A nanobody against a bacterial leucine-rich repeat protein

The target was a leucine-rich repeat domain-containing protein from a Gemmatimonadota bacterium, and the binder was a nanobody (VHH). All structures and effects on binding described here came from computer prediction, with no laboratory test behind them.

Target sequence: MLEVFYGATDGEKWNDNTNWLTDEPLGDWYGVSTDAQGNVLALDLGDNALTGSIPAELGNLESLSSLLLHGNSGLTGPLPNDLTGTPLHTFHWYDTGLCAPTDAAFQAWLDSIRDEQGAGDCS

Starting nanobody: DVQLVESGGGLVQAGGSLRVSCAASGRIFDRWAMGWFRQAPGKEREFVAAIRGRDGKTYYADSVKGRFTISRDSAKNTVYLQMNSLKPEDTAVYYCAAGELVLDDVDEWEEYVYYWGQGTQVTVSS

Predicted starting complex, target first:
């Protein structure tokens, strides 16, 4: 799953991609934290030169509770609706070209996040 | 992967002091906090103290403020809880915890703890 995210955001050109796509434990990949079972809890990738779009597959991270994408001005397009399947309590995506879908379900999910700081709604 | 190992618990007379420690193996993000909860028999687990990784800001439950001091040795990836002026009501199992302290809200911190130690018993006799 993280491999799809890496490809969709041009991971080879990130400022720091240490250990991504290697055999190292996921928790040793730059910006990745996991629980004891190896489930991804957090992606901390702010200000890291990410470009492209956020793939729907990110919604498959059922334990993802913190997602920091802020300061990646090359990220564009709508956030995938699949993100509503994640248990985020912290979501920072300001200073990006991303936008939030305006449908009621997505907006309700976004409003449920305790620490949400974003770029704005899709027009 | 993170494992938390507590040490230093024991039996102490009221008015005495005790220091417990918690060593973490693995990565703790700077924005996470490490700290302590405690659980007395028949009671709910309660927050005791926390220290935030990025700036060392400390937080205390009202019941221990002024008596307990949390500190961190970042070189050893270890947090300490110095417990002074102990009272019988401080008797509990003390659990080390590590997780996200969302919006500096210690009242909700338990919901965002990702790693727990197995606990160390502190017993304060009258």
């Amino acid at each position: 799953m993280l491999e799809v995210f890496y490809g969709a955001t041009d991971g080879e050109k990130w400022n720091d991609n240490t250990n991504w796509l290697t055999d190292e434990p996921l928790g040793d990949w730059y910006g990745v934290s996991t629980d004891a079972q190896g489930n991804v809890l957090a992606l901390d990738l702010g200000d890291n030169a990410l470009t492209g779009s956020i793939p729907a597959e990110l919604g498959n991270l059922e334990s993802l509770s913190s997602l920091l994408l802020h300061g990646n001005s090359g990220l564009t397009g709508p956030l995938p609706n699949d993100l509503t399947g994640t248990p985020l309590h912290t979501f920072h995506w300001y200073d990006t070209g991303l936008c939030a879908p305006t449908d009621a379900a997505f907006q309700a999910w976004l409003d449920s996040i305790r620490d949400e700081q974003g770029a704005g709604d899709c027009s | 992967d993170v494992q938390l190992v507590e040490s230093g618990g024991g039996l102490v007379q009221a008015g005495g002091s005790l220091r417990v420690s918690c060593a973490a193996s693995g990565r703790i993000f700077d924005r996470w906090a490490m700290g302590w909860f405690r659980q007395a028999p028949g009671k709910e687990r309660e927050f005791v103290a926390a220290i935030r990784g990025r700036d060392g800001k400390t937080y205390y439950a009202d019941s221990v403020k002024g008596r307990f001091t949390i500190s961190r040795d970042s070189a050893k990836n270890t947090v300490y809880l110095q417990m002074n002026s102990l009272k019988p009501e401080d008797t509990a199992v003390y659990y080390c915890a590590a997780g996200e302290l969302v919006l500096d809200d210690v009242d909700e911190w338990e919901e965002y703890v990702y790693y727990w130690g197995q606990g160390t018993q502190v017993t304060v006799s009258s």

Residues are numbered sequentially along each chain, without an antibody numbering scheme. The starting design lay across the target's strands and adjoining loops. In CDR1, F29 and W32 rested near target S33, and R31 formed a salt bridge with target D44. In CDR3, E100 and Y112 met target H89, while V102, L103 and D105 gathered around target R114. Binder Y114 and Y115 reached toward target L41 and T34, respectively. Each mutant was built on the best design so far, the current lead, and compared with it.

1. V102I changed a CDR3 valine that lay against target H89 and R114. The binder ended up with better predicted binding and became the current lead. Isoleucine kept both partners, and binder E100 gained a hydrogen bond to target T90. The extra carbon probably filled the space more snugly while preserving valine's branched shape.

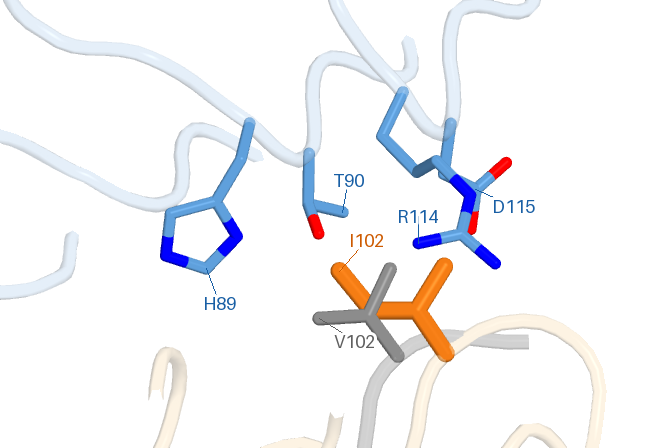
V102I beside target H89, T90, R114 and D115, with the old side chain gray, the new one orange and target residues blue. The close-ups each come from a single predicted structure, whose polar contacts are dashed; the description keeps to bonds found in a majority of the models.

2. R31A, I102V and W109F came together. R31 had paired with target D44, hydrogen-bonded to S66 and leaned on L68. I102 had touched target H89 and R114, while W109 in CDR3 had no consistent partner. The changes yielded a far looser predicted binder and were dropped. A31 only grazed target D44 and L68, V102 missed H89, and F109 stayed uninvolved. Losing the salt bridge was a plausible cause, but this mutant also undid the earlier gain at 102.

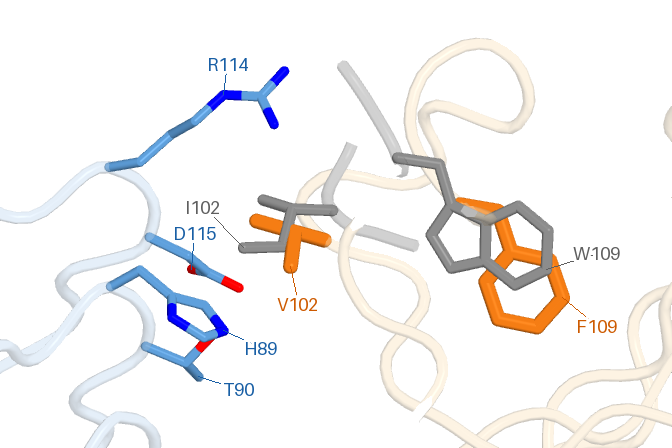
I102V and W109F, with target H89, T90, R114 and D115.

3. E100S shortened a glutamate that hydrogen-bonded to target S66, H89 and T90. The modelled complex was likely far looser than with the current lead, which stayed. The mutant could not be placed reliably, so its contacts were unknown. Serine can hydrogen-bond too, but probably lacked the reach and the carboxylate needed to link these polar side chains.

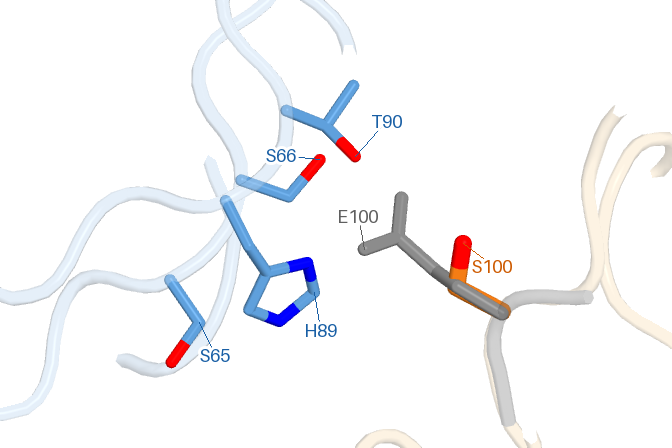
E100S overlaid on the earlier design's pose, with target S65, S66, H89 and T90.

4. Y112F removed the hydroxyl from a tyrosine resting against target H89. Predicted binding ended up worse, and the tyrosine was kept. Phenylalanine still met that histidine, so the contacts did not explain the loss.

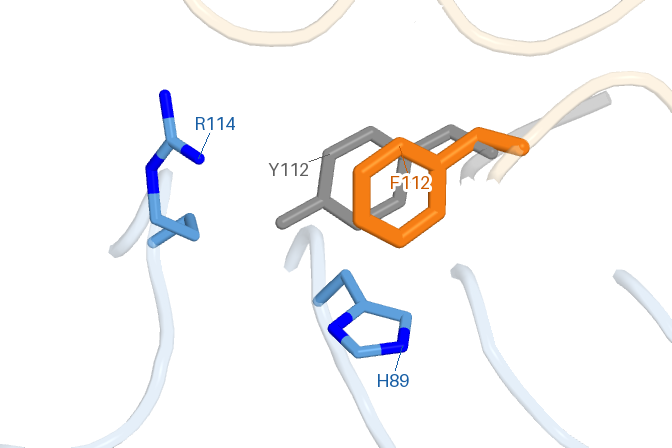
Y112F, with target H89 and R114.

5. R27Y, I102T and Y114R altered both loops. R27 in CDR1 had hydrogen-bonded to the target backbone at G27 and V32, and I102 had touched target H89 and R114. Binder Y114 had lain against target L41 and S65 and hydrogen-bonded to H89. The set yielded a far looser predicted binder and was discarded. No trustworthy pose emerged. Each change altered the chemistry of a contact, and none could be blamed individually.

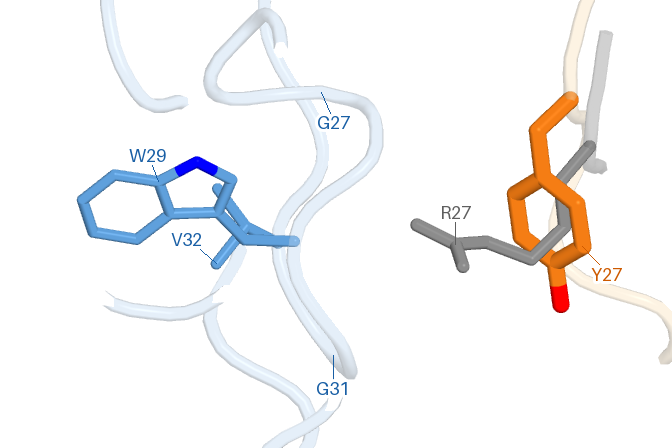
R27Y overlaid on the earlier design's pose, with target G27, W29, G31 and V32.

6. L103E put an acid in place of a CDR3 leucine that only brushed target R114. The complex was predicted to be about as tight as before, and the current lead stood. E103 formed a salt bridge with that arginine, but binder I102 lost contact with target H89. The gain and loss may have cancelled, and an exposed ion pair often adds little because both partners must give up water.

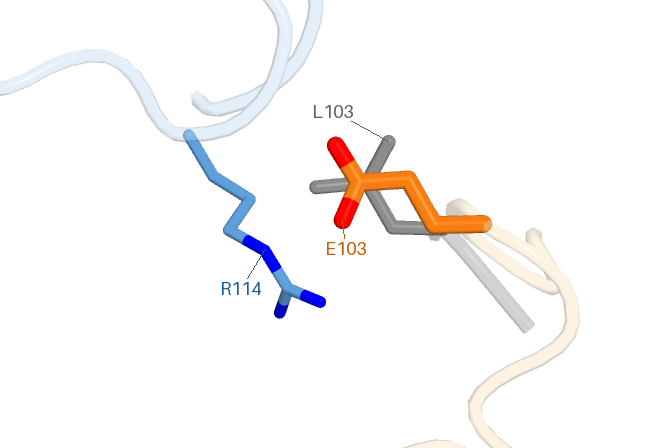
L103E, with target R114.

7. F29Y added a hydroxyl to a ring that sat against target G31, S33 and D44. The binder ended up worse in predicted binding, so the change was set aside. Y29 hydrogen-bonded to the target backbone at G27 and T34. Meanwhile, binder R31 left target L68, and E100 traded its bonds with target S66 and T90 for one with S65. Satisfying the hydroxyl may have pulled the binder away from more useful contacts.

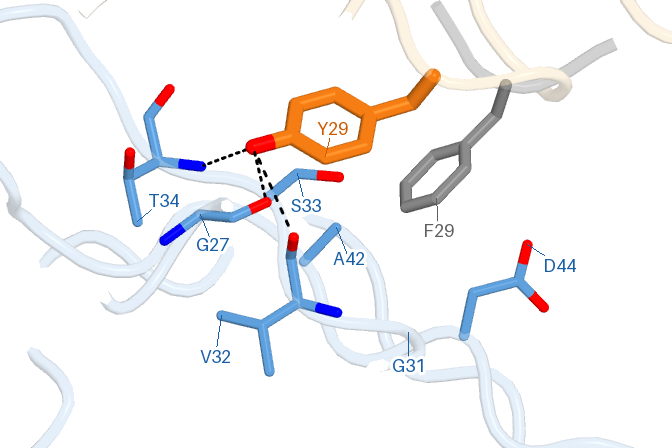
F29Y, with target G27, G31, V32, S33, T34, A42 and D44.

8. Y114T replaced the binder tyrosine that covered target L41 and S65 and hydrogen-bonded to H89. It yielded a far looser predicted binder and was not kept. Its position on the target was too uncertain to read contacts from. Threonine retained a hydroxyl, which suggested that the site needed the ring's broad surface and reach as well.

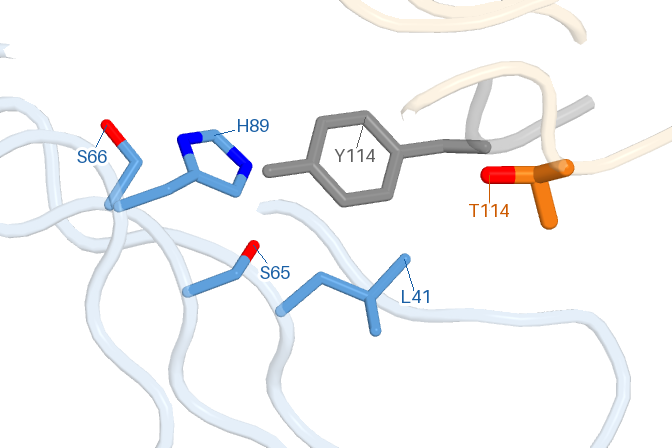
Y114T overlaid on the earlier design's pose, with target L41, S65, S66 and H89.

9. R31N exchanged the arginine engaging target D44, S66 and L68 for a short, neutral amide. The modelled complex was likely far looser, and the current lead remained. N31 made only glancing contact with target S66, L68 and T90. The salt bridge vanished, as did binder E100's hydrogen bond to target H89. As with alanine, the side chain seemed to lack both the length and the charge to engage target D44.

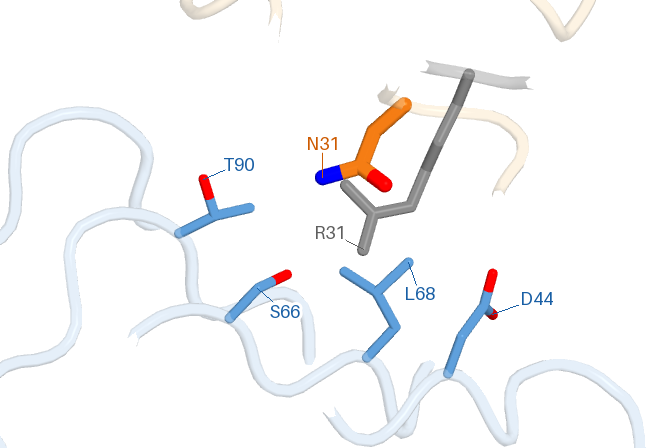
R31N, with target D44, S66, L68 and T90.

10. R27S shortened the arginine that bonded to the target backbone at G27 and V32. Predicted binding ended up far worse, and the arginine stayed. Serine found no lasting partner, binder D30 sat close to the like-charged target D44, and binder E100 lost its bonds to target S66 and H89. The arginine may have helped position CDR1 in this design, with effects beyond its own contacts.

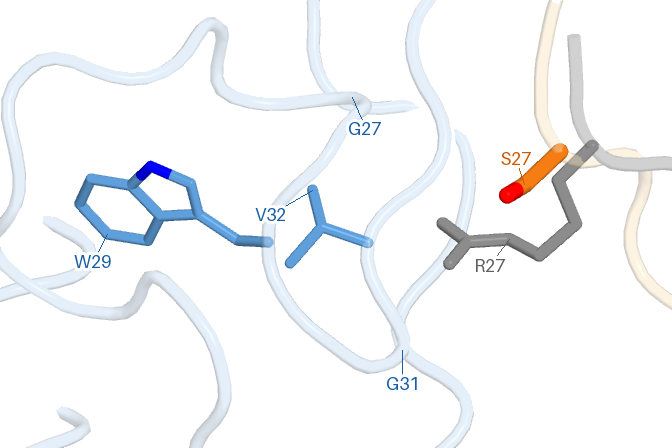
R27S, with target G27, W29, G31 and V32.

11. L103F placed an aromatic ring where leucine had only skimmed target R114. It yielded a far tighter predicted binder, which became the current lead. F103 lay against target R114 and D115, and binder R31 sat more closely against target D44. A flat ring can cover an arginine's aliphatic stem and interact with its charged end. That broader contact probably offered more than either leucine or glutamate had.

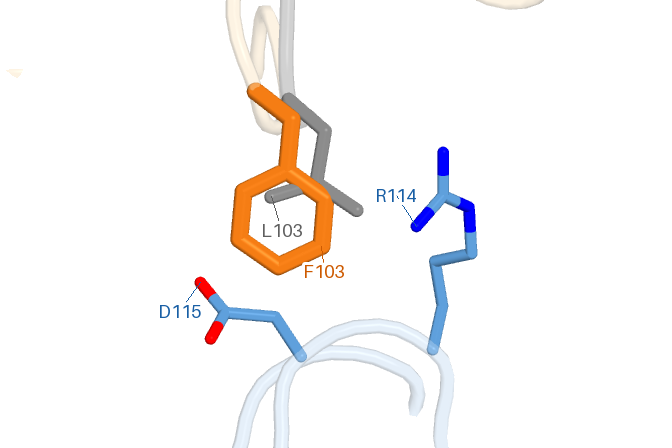
L103F, with target R114 and D115.

12. I102N, Y112R and Y115D were all in CDR3. I102 now touched target R114 and D115, and Y112 rested on target H89. Y115 lay against target L41 and hydrogen-bonded to S33 and the backbone of T34. The modelled complex was likely far looser than with the current lead, and the set was rejected. No dependable pose was found. Swapping hydrophobic and aromatic surfaces for polar or charged groups plausibly weakened the fit, though their separate effects were unknown.

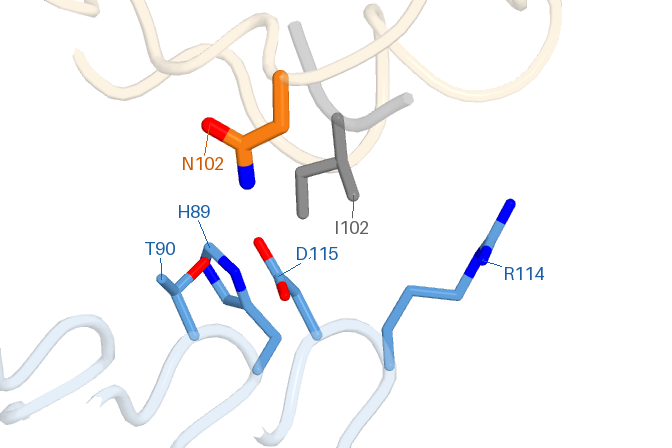
I102N overlaid on the earlier design's pose, with target H89, T90, R114 and D115.

13. F29P, D105Q and W109F were combined. F29 had touched target G31, V32, S33 and D44, D105 had formed a salt bridge with target R114, and W109 had no regular partner. The binder ended up with better predicted binding and became the current lead, carrying all three changes. P29 only grazed target S33 and D44, Q105 hardly reached R114, and F109 remained uninvolved. Binder R27 also lost hydrogen bonds to the target backbone. The contacts did not explain the gain. Proline might have stiffened CDR1 usefully, but no mutant isolated its effect.

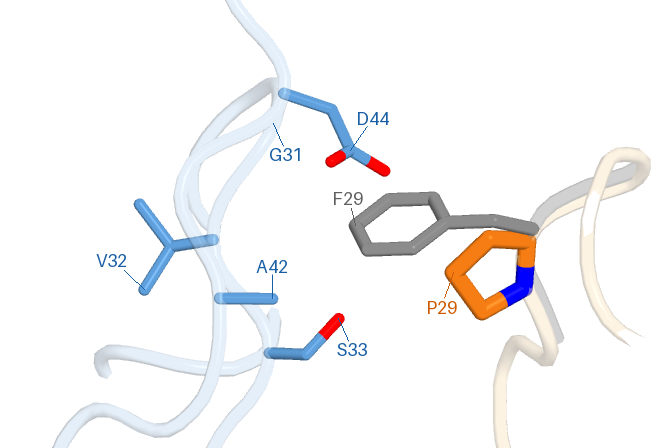
F29P, with target G31, V32, S33, A42 and D44.

14. R31P put proline in place of the arginine that still engaged target D44, S66 and L68. It yielded a looser predicted binder and was dropped. P31 kept only the contact with target L68, and binder W32 left target S33, although binder D1 gained contacts with target T34 and D35. Like alanine and asparagine, proline could not supply the salt bridge, which probably accounted for much of the loss.

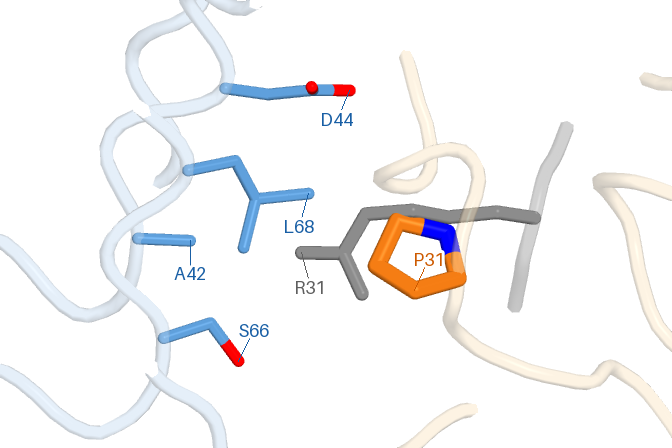
R31P, with target A42, D44, S66 and L68.

15. E108Y replaced a CDR3 glutamate that formed a salt bridge with target R114. The modelled complex was likely far looser, so the glutamate was retained. Tyrosine still lay against the arginine but could not balance its charge. With binder D105 already gone, this acid may have been especially valuable. A ring beside target R114 evidently did not suit every position.

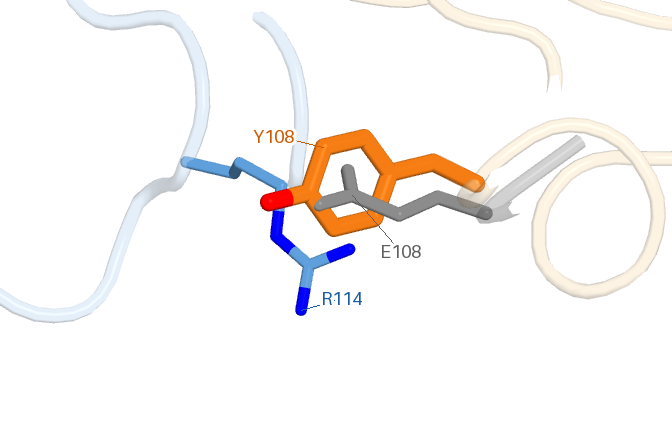
E108Y, with target R114.

16. R27K, Y114R and Y115N were made together. R27 by now only brushed target G27, W29 and G31. Binder Y114 touched target L41 and S65 and bonded to H89, while Y115 touched target L41 and bonded to the T34 backbone. Predicted binding ended up far worse, and the current lead was unchanged. The mutant had no reliable placement. Losing both rings over target L41 was a plausible cause, consistent with Y114T, but the changes could not be separated.

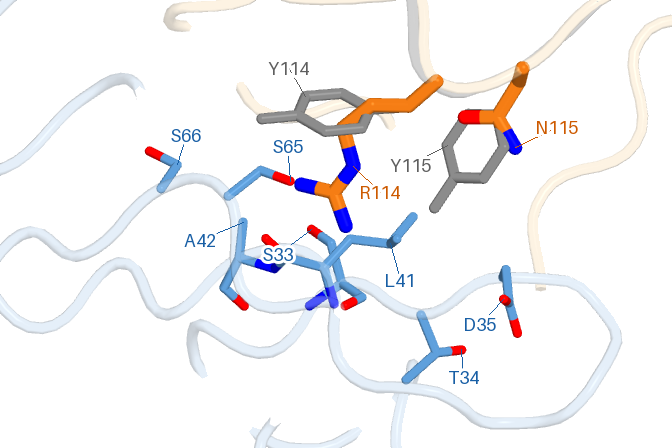
Y114R and Y115N overlaid on the earlier design's pose, with target S33, T34, D35, L41, A42, S65 and S66.

The best design overall was mutant 13, carrying F29P, V102I, L103F, D105Q and W109F. It was predicted to bind far better than the start, with a confidently modelled interface.

Final nanobody: DVQLVESGGGLVQAGGSLRVSCAASGRIPDRWAMGWFRQAPGKEREFVAAIRGRDGKTYYADSVKGRFTISRDSAKNTVYLQMNSLKPEDTAVYYCAAGELIFDQVDEFEEYVYYWGQGTQVTVSS

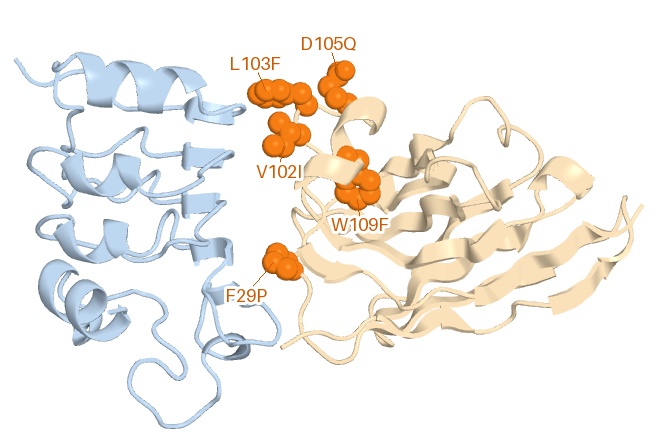
The whole final complex, with the target pale blue, the binder pale orange and side chains that differ from the start as orange spheres.

For this target, the predictions favored a long, positive side chain at binder position 31 to pair with target D44, and glutamate at 100 to hydrogen-bond with target S66 and T90 beside H89. Around target R114 and D115, they favored isoleucine at 102 and phenylalanine at 103, with an acid at 108 to meet the arginine's charge. They favored tyrosine at binder 112 against target H89 and at binder 114 across target L41, S65 and H89. Binder Y115 also covered target L41, although it was only ever changed alongside other residues. Arginine at 27 appeared worth keeping, even though its final contacts were faint.

The predictions argued against shortening binder residues 27, 31, 100 or 114, removing the charge at 108, or placing tyrosine at 29. They also gave little reason to add polar contacts for their own sake: a new salt bridge at 103 left predicted binding about level, and new hydrogen bonds at 29 came at the expense of contacts elsewhere.